Interviewer: The target is a cupin type-2 domain-containing protein, possibly a single domain of it, and the binder is a nanobody.

Target sequence: MKIKRNGSDPSAKGPADYFTGTVRIDAPFQGTIPAQVSGATVTFEPGARTAWHTHPLGQTLIVLSGSGRAQREGGAVEEIRAGDIIWFEPGEKHWHGASATTAMTHIAIAEALDGKVVDWMEKVTDEQYRG

Starting nanobody: QVQLVESGGGSVQAGGSLRLSCAASGSKLSDYDVAWFRQAPGKGREGVAVILEDKRYADAVKGRFTISQDNAKNTLYLQMNSLKPEDTAMYYCAASDLKVYLFGWQDTKVYDYWGQGTQVTVSS

Computed backbone of the complex, before any changes:
């Protein structure tokens, strides 16, 4: 049994190449071989969001606090809230982030396939973000 | 910022061994996620080995290569045994201040710090 204590790792800033706005990454964890799971707690400032991206084995979000937005390619922008569980299918192009007025924190969980976890694509424009 | 310098490359016959070193300066290597990459002529860089919560290896090198780190010497190592002609490549060490497993340790874009490389040539 391993416990990841909150605050035991320095907070990291989300890379500017993958995010718009300010994003913090905290409490990262990885399963031990043969497990391929990893995740972190991700906090988005109001208006901050990921670029469009896919995951080769999908992604699960568990919203811990605040209000957010998510969208799959070809779908409407959907509100996500604390307590929601969102899962994206393998290869499903999507983005997610905070609402325009409220910060949002979620756990993100994904699996590696041959050492790859995510394929990042174009940034989400302000027009796309507004829906 | 960390600076990385690889050494220990050279020519060896198939079945031989080499040990690569990556000396770090400017920062403690223990503050970074660290990996070895290689690039064969005409190909992209591919991950060879990484130190995460555990050690991970490309399938092509499992059982033959061992990654290790000596924090007292601020140096990353790659022990390469049972070398094959297909191991011929320029070998690079790389470092990131991010947890690279969150983005995939094979994704070269998550590594901000790279050495100049050291050439390994394996003849049959």
């Amino acid at each position: 049994m391993k416990i990841k204590r909150n605050g035991s790792d320095p907070s990291a800033k989300g890379p500017a190449d993958y995010f718009t706005g300010t994003v913090r990454i905290d409490a990262p964890f990885q399963g031990t071989i043969p497990a391929q799971v990893s995740g972190a707690t991700v906090t988005f400032e109001p208006g901050a969001r990921t670029a469009w991206h896919t995951h080769p084995l999908g992604q699960t979000l568990i919203v811990l606090s605040g209000s957010g937005r998510a969208q799959r390619e070809g779908g409407a922008v959907e509100e996500i809230r604390a307590g929601d569980i969102i899962w994206f299918e393998p290869g499903e192009k999507h983005w997610h982030g905070a609402s325009a007025t409220t910060a949002m924190t979620h756990i993100a969980i994904a699996e590696a396939l041959d050492g790859k976890v995510v394929d990042w694509m174009e940034k989400v424009t302000d027009e796309q973000y507004r829906g | 910022q960390v600076q990385l310098v690889e050494s220990g490359g050279g020519s060896v016959q198939a079945g031989g061994s080499l040990r690569l070193s990556c000396a770090a300066s400017g920062s403690k290597l223990s503050d970074y996620d660290v990996a070895w990459f290689r690039q064969a002529p005409g190909k992209g860089r591919e991950g060879v080995a990484v130190i995460l919560e555990d050690k991970r290896y490309a399938d092509a090198v499992k059982g033959r290569f061992t990654i290790s780190q000596d924090n007292a010497k601020n140096t990353l190592y790659l022990q390469m045994n049972s070398l094959k002609p297909e191991d011929t490549a320029m070998y690079y060490c790389a470092a990131s201040d991010l947890k690279v497993y969150l983005f995939g340790w094979q994704d070269t874009k998550v590594y901000d710090y790279w050495g100049q490389g050291t050439q390994v040539t394996v003849s049959s």

Where do they meet?

Designer: The nanobody's CDR3 lies across target strand residues Ser38 to Ala40 and Trp120, reaching helical Tyr18 and the loops around Pro28 and Gly115. CDR2 sits by target Gln30 to Ile33 and Asp114. All structures and binding outcomes here are computed, not measured. Numbering is sequential along each chain, with no antibody scheme.

Interviewer: Is the W105F variant, changed in CDR3, a poorer binder than the starting design?

Designer: No, it is predicted to bind better, and becomes the current lead. Both rings rest against target Gly115, with the same hydrogen bond between backbones. Binder Asp107 and Lys109 gain contacts with target Tyr18, while binder Asp54 loses a hydrogen bond. The smaller ring may let CDR3 settle more comfortably.

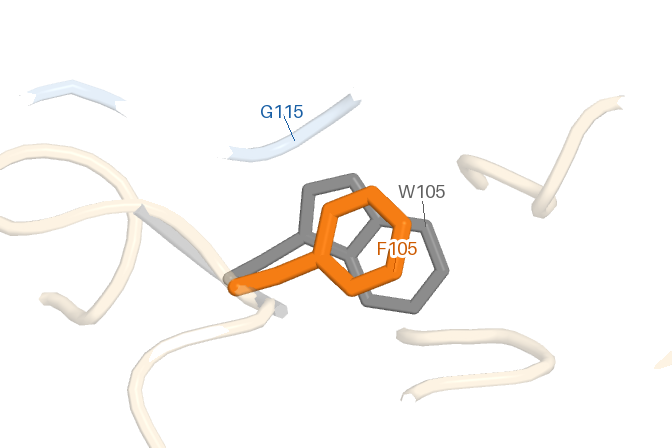
W105F beside target Gly115, with the old side chain gray, the new one orange and the target blue. In every panel, a dashed line is a polar contact in that particular model; some don't hold up in repeat predictions, and the text doesn't count them.

Interviewer: Would the F105L variant outcompete the current lead?

Designer: No, it is predicted to lose. Leucine keeps the backbone hydrogen bond to target Gly115 but no longer nestles against it, and binder Gln106 loses its own bond there. A flat ring probably covers glycine's exposed backbone better than a branched chain does.

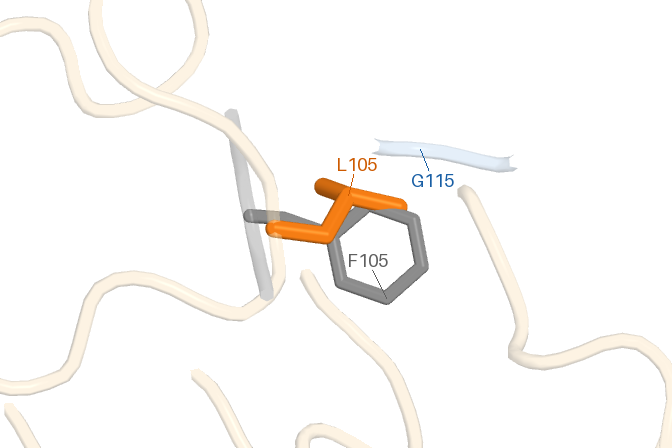
F105L beside target Gly115.

Interviewer: Does G104N, next door, retain, exceed or fall short of the current lead's binding?

Designer: It falls short in the prediction. Glycine only brushes the target, whereas asparagine hydrogen-bonds to the backbone of target Val117 and Val118. However, binder Arg56 loses its hold on target Gly31 and Ile33, so the local gain may come at CDR2's expense.

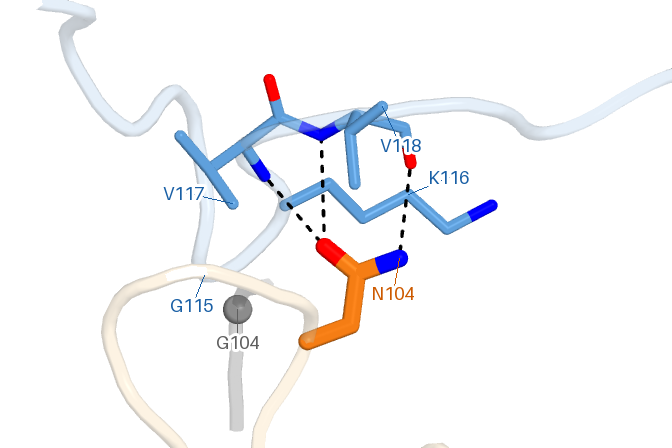
G104N with target Gly115, Lys116, Val117 and Val118.

Interviewer: Does Y101W, in CDR3, do anything to binding at all?

Designer: Yes, it greatly weakens predicted binding. Tryptophan still touches target Pro28, Phe29, Gln30 and Ser38, but the hydrogen bonds to Ser38 and the Phe29 backbone disappear. This site seems to suit tyrosine's size and hydroxyl.

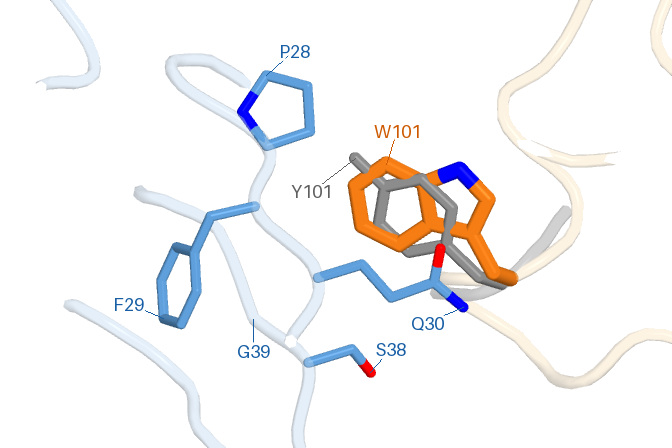
Y101W among target Pro28, Phe29, Gln30, Ser38 and Gly39.

Interviewer: What do you predict for complex formation with A58R, in CDR2?

Designer: It is predicted to be favored, and Arg58 joins Phe105 in the current lead. Alanine has no lasting contact, while arginine forms a salt bridge with target Asp114. Binder Asp59 also gains a backbone hydrogen bond to that residue. The positive charge plausibly eases repulsion between the two aspartates.

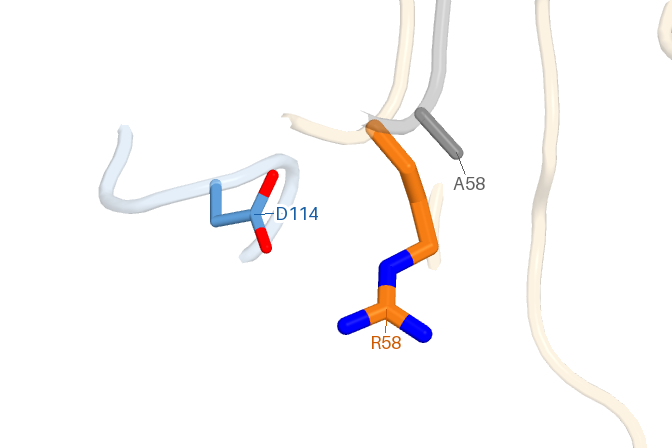
A58R beside target Asp114.

Interviewer: Say we put R56S into CDR2. Gain, loss or no real change?

Designer: A large predicted loss. Arginine lies along target Ile33 and hydrogen-bonds to the backbone of Gly31 and Ala35; serine appears too short to reach them. Binder Arg58 also loses its salt bridge, suggesting that Arg56 steadies this whole stretch.

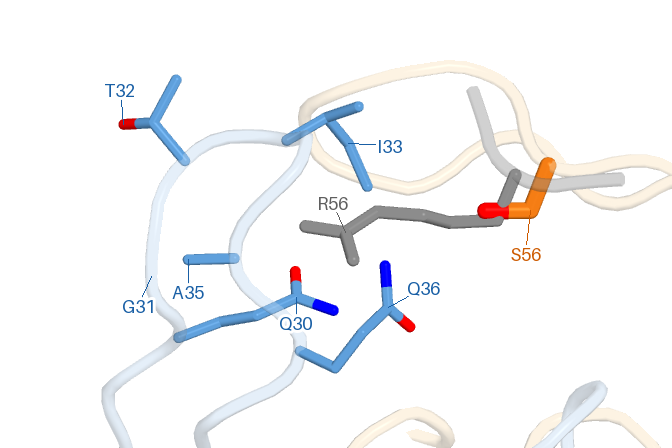
R56S with target Gln30 to Ile33, Ala35 and Gln36.

Interviewer: Is a variant with both K99G and F105W in CDR3 a poorer binder?

Designer: Yes, it is predicted to be far poorer. Glycine gives up most of lysine's contact with target Pro28, and tryptophan now has no stable hold on target Gly115. The binder's Arg58 salt bridge goes too. This trial cannot divide the blame between the substitutions.

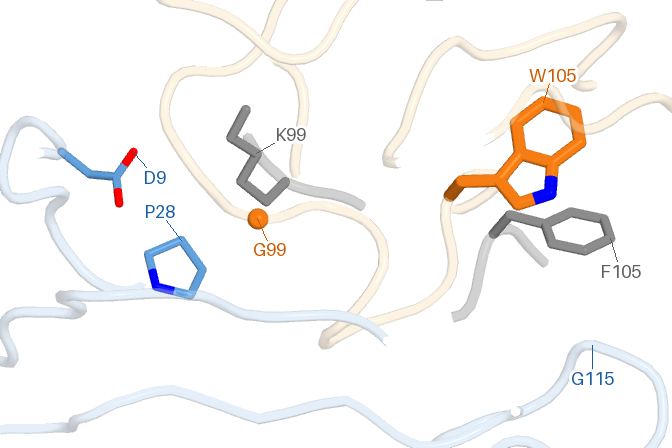
K99G and F105W with target Asp9, Pro28 and Gly115.

Interviewer: Would the F105N variant outcompete the current lead?

Designer: No, it is expected to lose by a wide margin. Asparagine only grazes target Gly115, without the backbone hydrogen bond, and binder Arg58 and Asp59 let go of target Asp114. The phenyl ring may help keep both CDRs seated on this target loop.

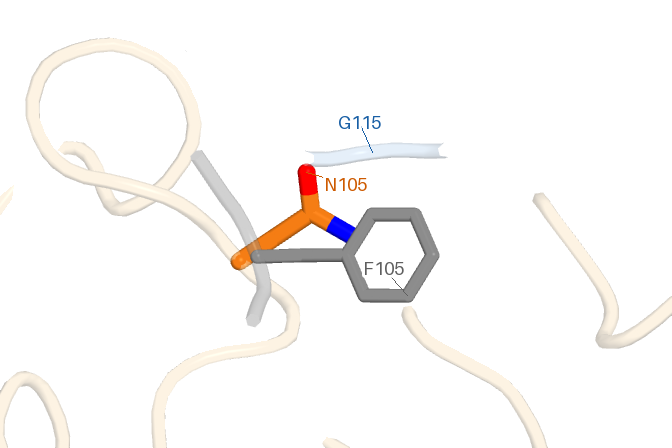
F105N beside target Gly115.

Interviewer: Does V110I, in CDR3, retain, exceed or fall short of the current lead's binding?

Designer: It is predicted to retain it, and is not carried forward. Isoleucine touches target Tyr18 less than valine does, while binder Arg56 gains a hydrogen bond to target Gln36. The extra carbon brings no evident advantage.

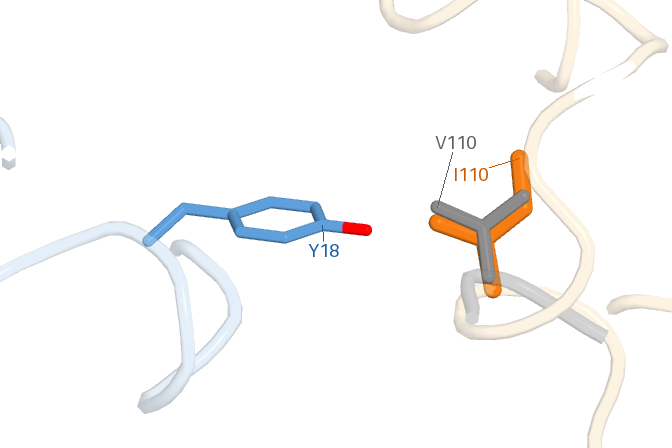
V110I beside target Tyr18.

Interviewer: Does V110P affect binding?

Designer: Yes, it weakens modelled binding. Contact with target Tyr18 fades, but that also happens with isoleucine at no cost. More telling may be that binder Phe103 leaves target Trp120, perhaps because proline's constrained backbone reshapes CDR3.

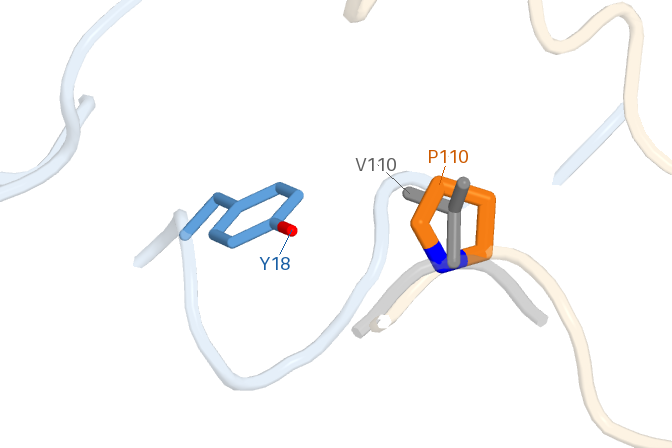
V110P beside target Tyr18.

Interviewer: How would Y101L affect complex formation?

Designer: It is predicted to be disfavored. Leucine keeps contact with target Gln30 and the hydrogen bond to Ser38, but loses Pro28 and Phe29. Keeping that Ser38 bond may explain why it costs less than tryptophan.

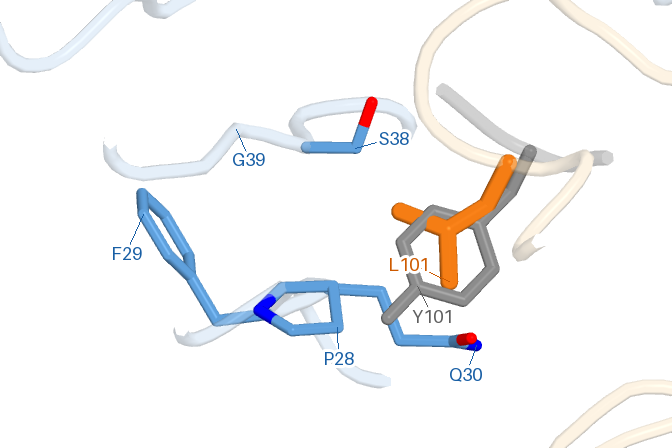
Y101L among target Pro28, Phe29, Gln30, Ser38 and Gly39.

Interviewer: Say we combine L52N in CDR2 with V110I. Gain, loss or no real change?

Designer: A predicted gain, and both enter the current lead. Asparagine, like leucine, only skims target Gln30, and isoleucine here maintains valine's contact with target Tyr18, so the contacts don't explain it. Since V110I alone is neutral, L52N probably contributes, by itself or through the pairing.

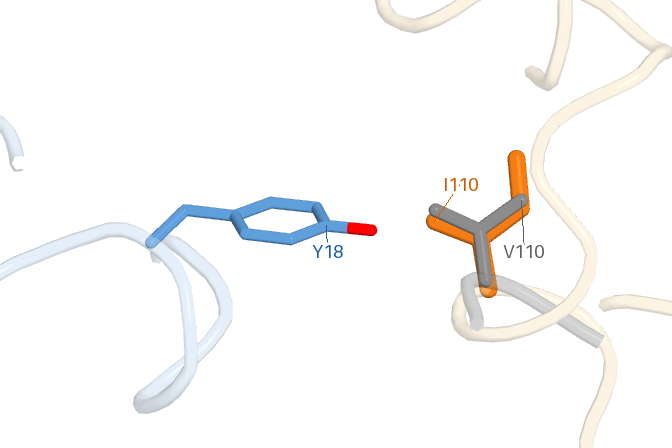
V110I, one substitution of the pair, beside target Tyr18.

Interviewer: Is the variant with R56T in CDR2 and L102Y in CDR3 a poorer binder?

Designer: Yes, poorer by prediction. Tyrosine keeps leucine's contacts with target Gly39 and Ala40, and trades Pro28 for Ile25 and Ala108. Threonine loses arginine's grip on target Gly31, Ile33 and Ala35. That echoes R56S, although neither substitution is isolated here.

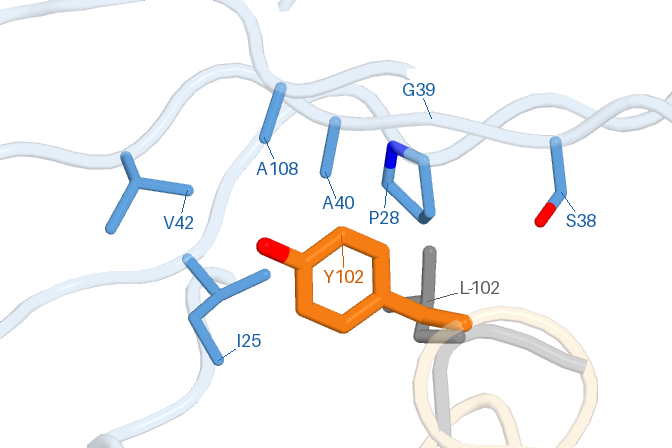
L102Y with target Ile25, Pro28, Ser38 to Ala40, Val42 and Ala108.

Interviewer: Would L98K, in CDR3, outcompete the current lead?

Designer: Plausibly not; they are predicted to be evenly matched, so leucine stays. Lysine leans on target Pro15, which leucine hardly reaches, but binder Asp107 loses close contact with target Tyr18. The two changes may cancel.

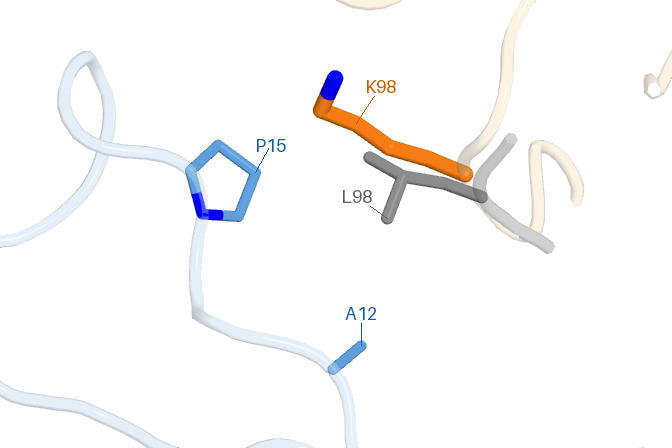
L98K near target Ala12 and Pro15.

Interviewer: Does F105S retain, exceed or fall short of the current lead's binding?

Designer: It is predicted to fall far short. Serine loses the snug fit and backbone hydrogen bond at target Gly115, and binder Arg58 and Asp59 release target Asp114. As with asparagine, a small polar group seems unable to replace the ring.

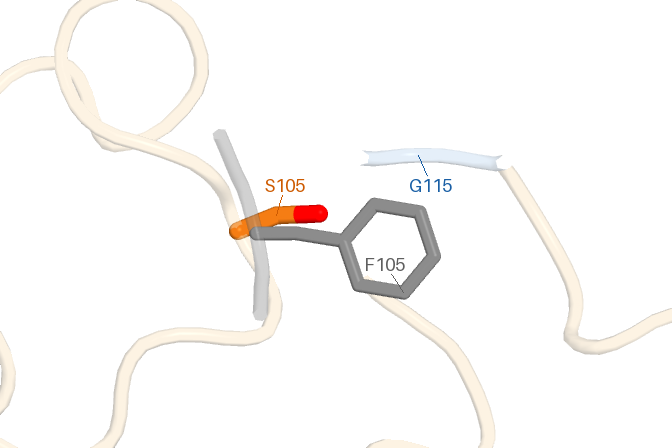
F105S beside target Gly115.

Interviewer: Which design comes out best overall?

Designer: The one carrying L52N, A58R, W105F and V110I. It is predicted to bind far better than the starting design, with a confidently modelled interface.

Final sequence: QVQLVESGGGSVQAGGSLRLSCAASGSKLSDYDVAWFRQAPGKGREGVAVINEDKRYRDAVKGRFTISQDNAKNTLYLQMNSLKPEDTAMYYCAASDLKVYLFGFQDTKIYDYWGQGTQVTVSS

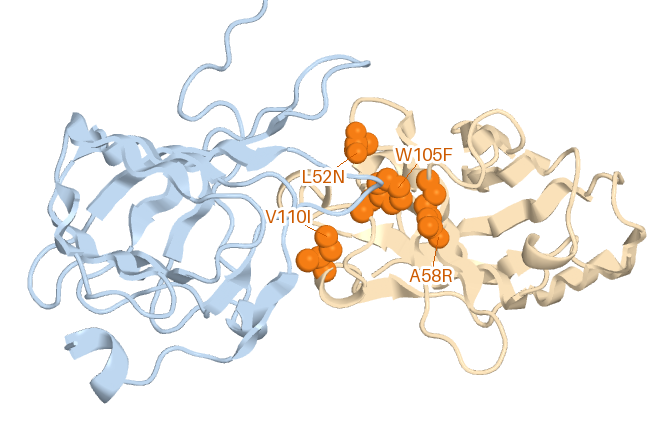
The final complex, with the target pale blue, the binder pale orange and side chains that differ from the start as orange spheres.

Interviewer: What does this target want from a binder?

Designer: In CDR2, the predictions favor two arginines: Arg56 reaching the backbone of target Gly31 and Ala35, and Arg58 pairing with target Asp114. In CDR3, they favor Tyr101 hydrogen-bonding to target Phe29 and Ser38, and Phe105 covering target Gly115. Binder Leu102 and Phe103 supply further nonpolar contact, though neither is varied alone, and binder Asn52 with Ile110 is favored as a pair.

On the binder, the predictions argue against shortening residue 56, replacing Tyr101 with tryptophan or leucine, and placing asparagine at 104 or proline at 110. At 105, tryptophan and leucine both trail phenylalanine, and small polar side chains trail it badly.